Designing a minibinder against an Acetobacter phasin domain-containing protein

The helical site on this Acetobacter phasin domain-containing protein posed a mixed chemical problem: aromatic and methionine side chains lay among arginines and polar groups, so a binder had to accommodate both oily and charged surface.

Target sequence: MGNLPEGMPARTFSPMLAGLPPAVQETAETMRRQAIWMRQSERMAFQRDDVKTAQMFGDHAEDAELKLREYLLPFVAARDAAPMTLPANVVLFPGVRS

Starting 82-residue minibinder: MDYAKLSPEVKKANKALGELMEKAFNLAEEGKLTKKRLKKIEKAALKSLKKMKKAAEKDNEKELEKIMKTMVKKVFKMIKSQ

Structure prediction before any mutation:
């Protein structure tokens, strides 16, 4: 996990997985990896001034990120509706206040 | 496509593809993969993503798996041939 590419989705995503069923975490991690490489492709294409390629990867990345969020939403909602234990959520949500 | 409903083989191929693309970016940043070669890999990836979208719209999981496995092999060859 340590040398993940920079990206807001990866940072926000890790805290959201805590406490979810293992199968859900596994699926979400696979979906996250897809979004990450698309964002890397977008970034590299921008560095080459290939704006069209960058926009195409950006569109794919946005779609993958949306699908991941839509997949996770009901599980996160269910977890958060049962707050008898919030293990490590304090650790995993560092001051997002900024 | 609802990734949660995909077969384990499709999910495995997708993971392998992600790992290969990350490797290609690392090699490119290290100067071990030319920008031209990376652009070819990305172009092949975009073509495959378009085909995957069409297969997913038709609910054709077997075609989706085939496209992903082919993409993995193609990207691997493009990295290795550099």

All structures and outcomes here came from computation, and none was checked in the laboratory. Each step applied two binder edits to the best design so far, called the reference.

Step 1. A4E and E42L replaced a loop alanine touching target Tyr71 and a helix 2 glutamate that paired with target Arg48 and lay against Phe57. The modelled interface improved, and both edits were kept. Binder Glu4 hydrogen-bonded to target Tyr71 and reached Thr27, while binder Leu42 contacted target Ser41, Met44, Ala45 and Phe57. Nonpolar burial may have outweighed the lost salt bridge, although either edit could have supplied the gain.

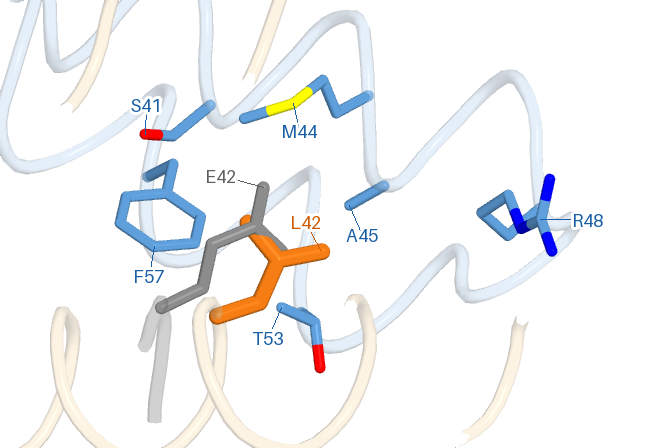
E42L is shown near target Met44, Arg48 and Phe57, with the old side chain gray, the new one orange and target residues blue. These views use one predicted model apiece and draw its polar contacts as dashes; only those that persist from model to model count as bonds in the text.

Step 2. L38Y and L42S changed two helix 2 leucines, the first against target Arg48 and the second against the Met44 and Phe57 patch. The pair was computed to be strongly unfavorable. Binder Tyr38 hydrogen-bonded to target Ser41 and touched Met44, but binder Ser42 retained only target Phe57. A small polar serine probably covered this patch poorly.

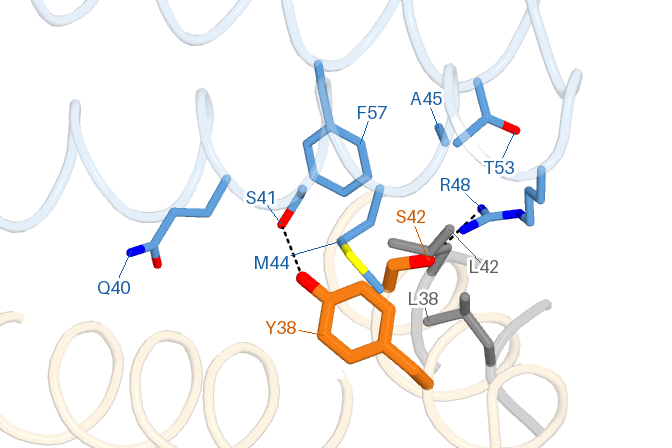
L42S and L38Y appear with target Ser41, Met44, Arg48 and Phe57.

Step 3. A45N and L46F altered helix 2 neighbors that both touched target Phe57, with the leucine also reaching Met56. The modelled interface deteriorated sharply. No reliable arrangement of the complex emerged, so crowding by the two larger side chains was only a possible explanation.

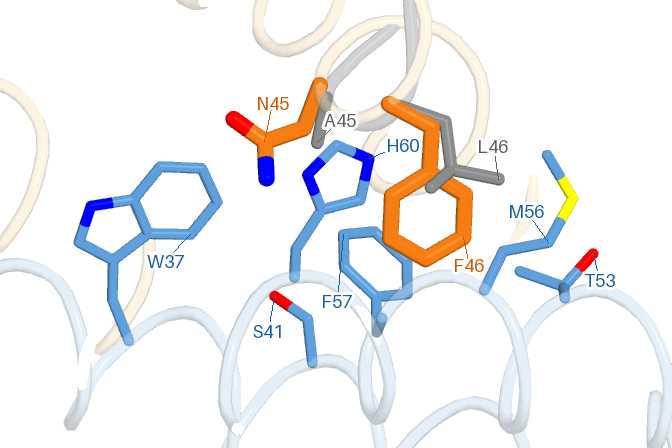
L46F and A45N are overlaid on the reference pose near target Trp37, Met56 and Phe57.

Step 4. K11R changed a helix 1 lysine salt-bridged to target Glu26, and K58S a helix 2 lysine with no consistent target contact. The result was computed to be favorable and became the reference. Binder Arg11 only grazed target Glu26, Thr27 and Thr30, though later models showed it paired with Glu26, and binder Ser58 found no partner. The contacts did not explain the gain.

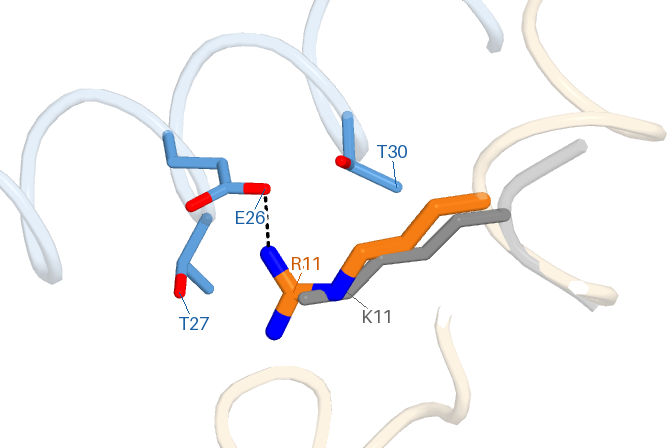
K11R is drawn beside target Glu26, Thr27 and Thr30.

Step 5. In helix 2, K35E replaced a lysine whose backbone hydrogen-bonded to target Arg48, and L46A shortened the leucine on target Met56 and Phe57. The modelled interface was essentially unchanged, so the reference stayed. Binder Glu35 formed a salt bridge with target Arg48, while binder Ala46 kept only target Phe57. The new attraction may have offset the lost packing.

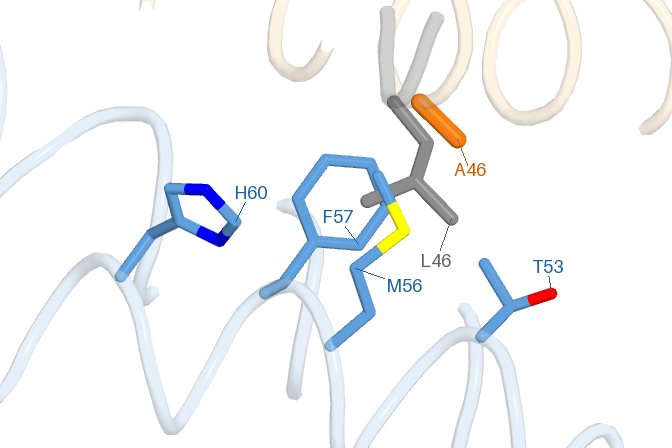
L46A is shown with target Thr53, Met56, Phe57 and His60.

Step 6. M21K replaced a helix 1 methionine on target Trp37, and K39E reversed the charge of a helix 2 lysine beside target Arg48. Together they were computed to be highly unfavorable. The binder could not be placed with confidence. Putting a charge against the tryptophan ring plausibly cost more than relieving the repulsion could repay.

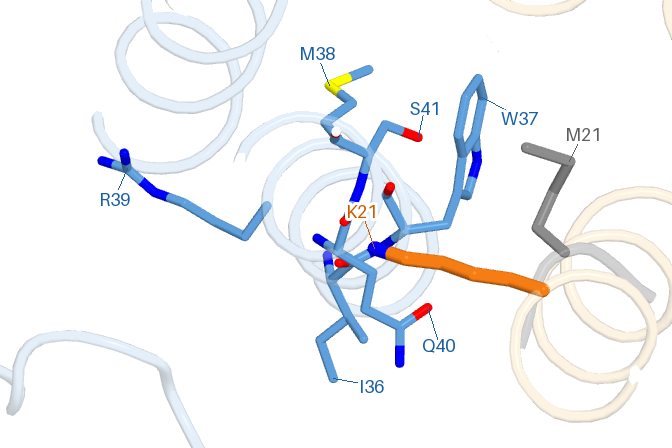
M21K is superimposed on the reference pose near target Trp37, Gln40 and Ser41.

Step 7. In helix 1, F25W enlarged a ring lying on target Gln40, Ser41 and Met44, while E29D shortened a glutamate that paired with target Arg43 and touched Met44. A large deterioration of the modelled interface followed. The pose became uncertain, leaving the indole's bulk and the aspartate's shorter reach as unconfirmed causes.

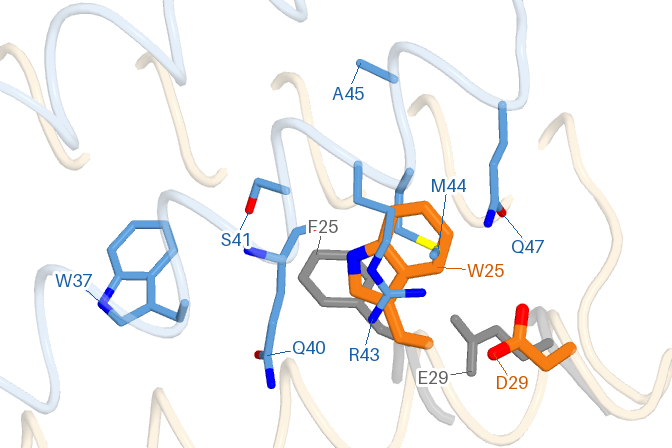
F25W and E29D are laid onto the reference pose beside target Gln40, Arg43 and Met44.

Step 8. K15D reversed a positive charge in helix 1 next to target Arg33, and K50A trimmed a helix 2 lysine that brushed target Met56. The modelled interface deteriorated. Binder Asp15 made a salt bridge with target Arg33, and binder Ala50 lightly touched target His60. Packing lost elsewhere, on target Thr27 and Met44, may have outweighed the new charge pair.

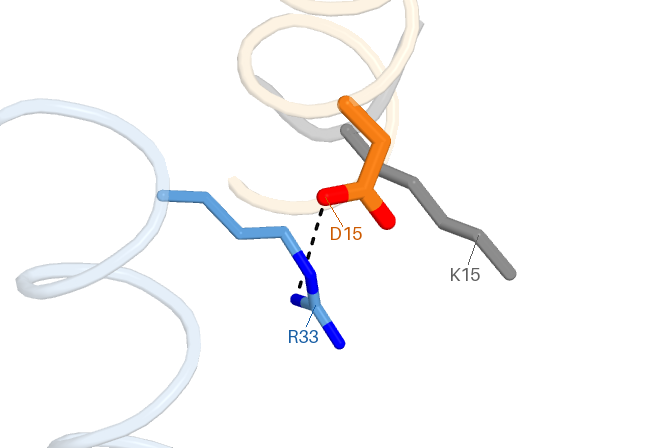
K15D appears next to target Arg33.

Step 9. L49M replaced a helix 2 leucine among target Trp37, Met38, Phe57 and His60, and V72I a helix 3 valine without steady target contact. The modelled interface improved, and both edits were carried forward. Binder Met49 kept the same partners and Ile72 remained uninvolved, while binder Met52 took over from binder Ala45 in touching target Trp37. Flexible methionine may have fitted the aromatic cluster better, or isoleucine may have helped the binder's own packing.

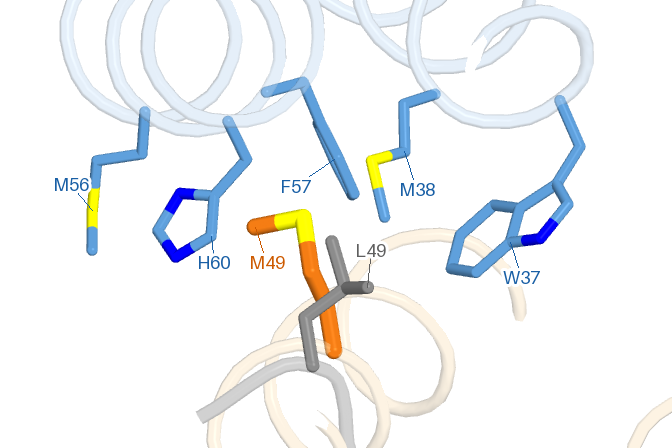
L49M is shown among target Trp37, Met38, Phe57 and His60.

Step 10. F25M and E29R changed the phenylalanine on target Gln40, Ser41 and Met44 and the glutamate paired with target Arg43. This combination was computed to be very unfavorable. It gave no dependable pose, but repulsion between the new arginine and target Arg43 was a plausible contributor.

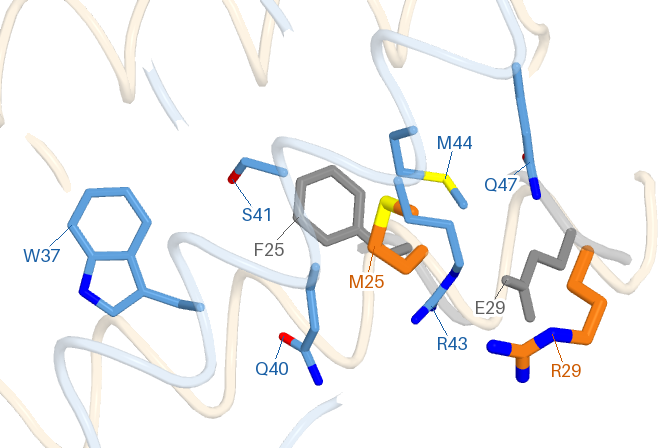
F25M and E29R are overlaid on the reference pose near target Gln40, Arg43 and Met44.

Step 11. F25A removed that same ring, while A28L enlarged a helix 1 alanine that just reached target Met44. The modelled interface held about level, and neither edit was kept. Binder Ala25 retained only target Met44, but binder Leu28 covered target Met44 and Gln47. The ring was thus dispensable in this setting, perhaps because nonpolar bulk one helical turn away compensated.

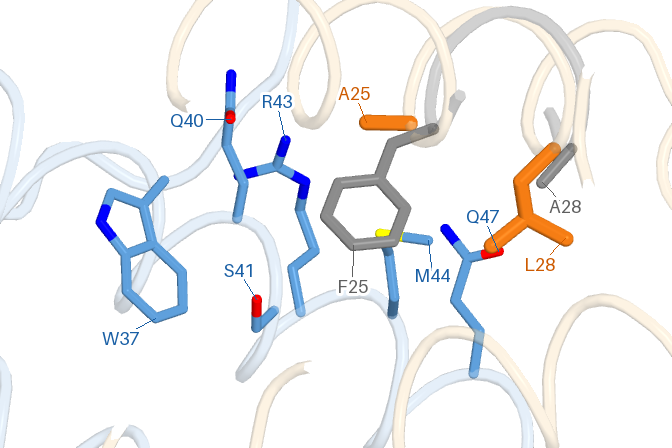
F25A and A28L are drawn with target Gln40, Met44 and Gln47.

Step 12. E29K reversed the charge facing target Arg43, and S48I replaced a helix 2 serine with no regular target partner. The edits were computed to be unfavorable. Binder Lys29 still touched target Met44 but lacked the salt bridge, the likeliest cost. Binder Ile48 added no contact, and binder Met71 came away from target Trp37.

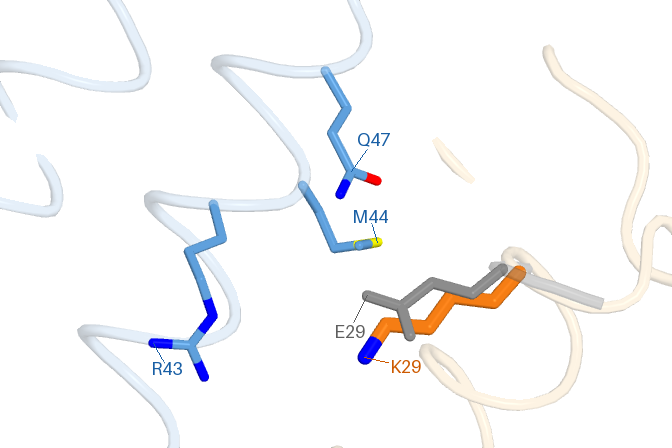
E29K appears with target Arg43, Met44 and Gln47.

Step 13. G18N added a side chain where helix 1 skimmed target Trp37, and K53E changed a helix 2 lysine in slight contact with target His60. The modelled interface deteriorated greatly. Binder Asn18 hydrogen-bonded to target Trp37 and the Thr30 backbone, and binder Glu53 to target His60, but the pose shifted and bonds to target Gln34 and Glu26 were lost. Glycine may have allowed a close approach worth more than the added hydrogen bonds.

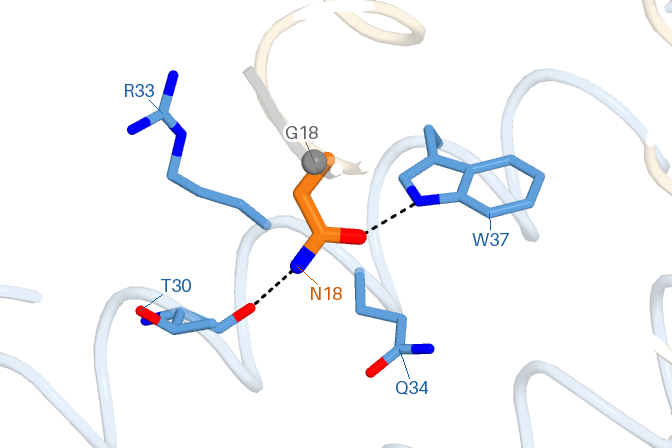
G18N is shown near target Thr30, Gln34 and Trp37, with the old binder laid onto the new pose.

Step 14. K15E replaced the lysine beside target Arg33, and M71V shortened a helix 3 methionine resting on target Trp37. The computed effect was strongly unfavorable. Binder Glu15 paired with the target's Arg11 rather than Arg33, and binder Val71 made no steady contact. Uncovering the tryptophan probably hurt, though an acid at binder position 15 had also accompanied the decline in step 8.

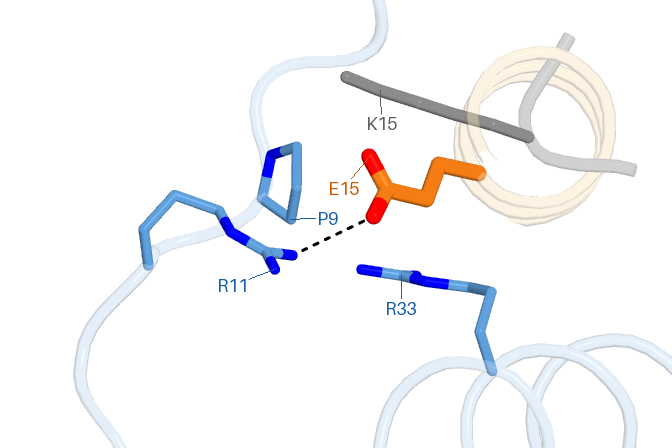
K15E is drawn with target Pro9, Arg11 and Arg33.

Step 15. A45L enlarged the binder alanine against target Phe57, and M71N put a polar amide in place of the methionine on target Trp37. The modelled interface deteriorated severely. No trustworthy pose remained. As in steps 3 and 14, crowding at binder position 45 or lost packing at 71 could have been responsible.

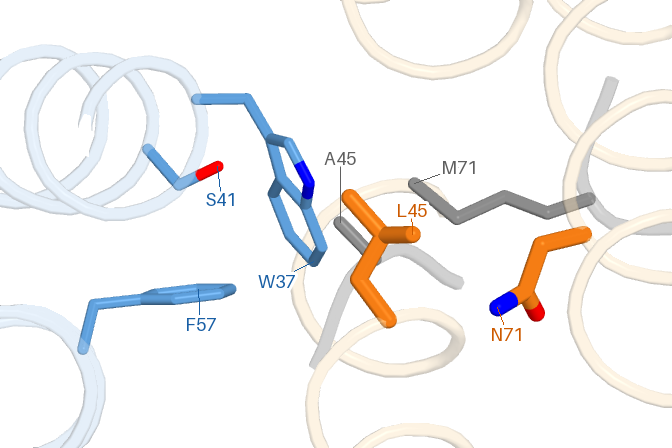
A45L and M71N appear beside target Trp37, Ser41 and Phe57.

Step 16. R11L replaced the binder arginine paired with target Glu26, and F25I the ring on target Gln40, Ser41 and Met44. The pair was computed to be highly unfavorable. Binder Leu11 merely brushed target Thr27 and Thr30, binder Ile25 missed target Ser41, and hydrogen bonds to target Tyr71 and Thr30 disappeared. Losing the salt bridge may have loosened the binder's N-terminal end.

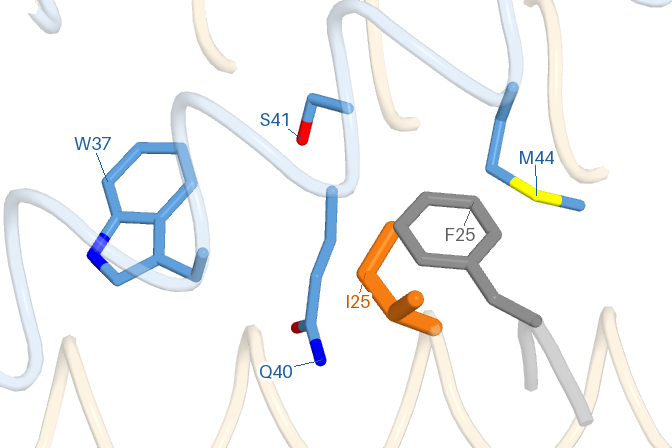
F25I is shown with target Trp37, Gln40, Ser41 and Met44.

The best design came from step 9. It carried A4E, E42L, K11R, K58S, L49M and V72I, and its confidently modelled interface was far better than that of the start.

Final sequence: MDYEKLSPEVRKANKALGELMEKAFNLAEEGKLTKKRLKKILKAALKSMKKMKKAAESDNEKELEKIMKTMIKKVFKMIKSQ

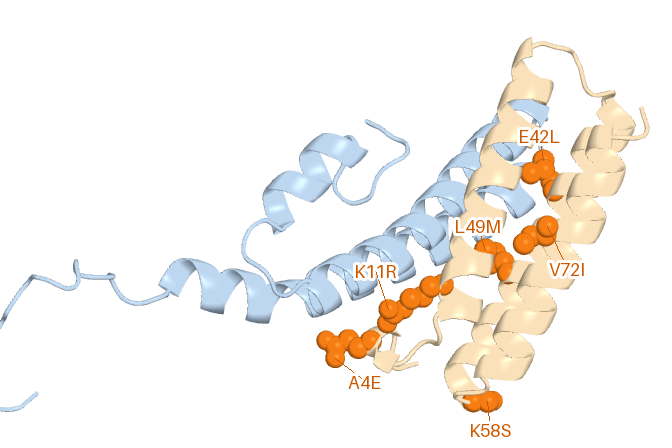
The final complex has the target in pale blue, the binder in pale orange and side chains differing from the start as orange spheres.

The predictions favored a nonpolar center. Binder Leu17, Met21, Met49, Met52 and Met71 surrounded target Trp37, while binder Leu42, Ala45 and Leu46 covered target Phe57. Target Met44 suited hydrophobic bulk from binder Phe25 or, about equally, Leu28 with Ala25. At the edges, the favored design matched binder Glu4 with target Tyr71, binder Arg11 with target Glu26, and binder Glu29 with target Arg43.

Because edits came in pairs, individual preferences remained inferences. On the binder, the predictions favored keeping Gly18 and Ala45 small, and avoiding polar residues at 21, 42 and 71 and positive charge at 29. Extra salt bridges or hydrogen bonds brought no predicted gain when existing packing or the pose was sacrificed.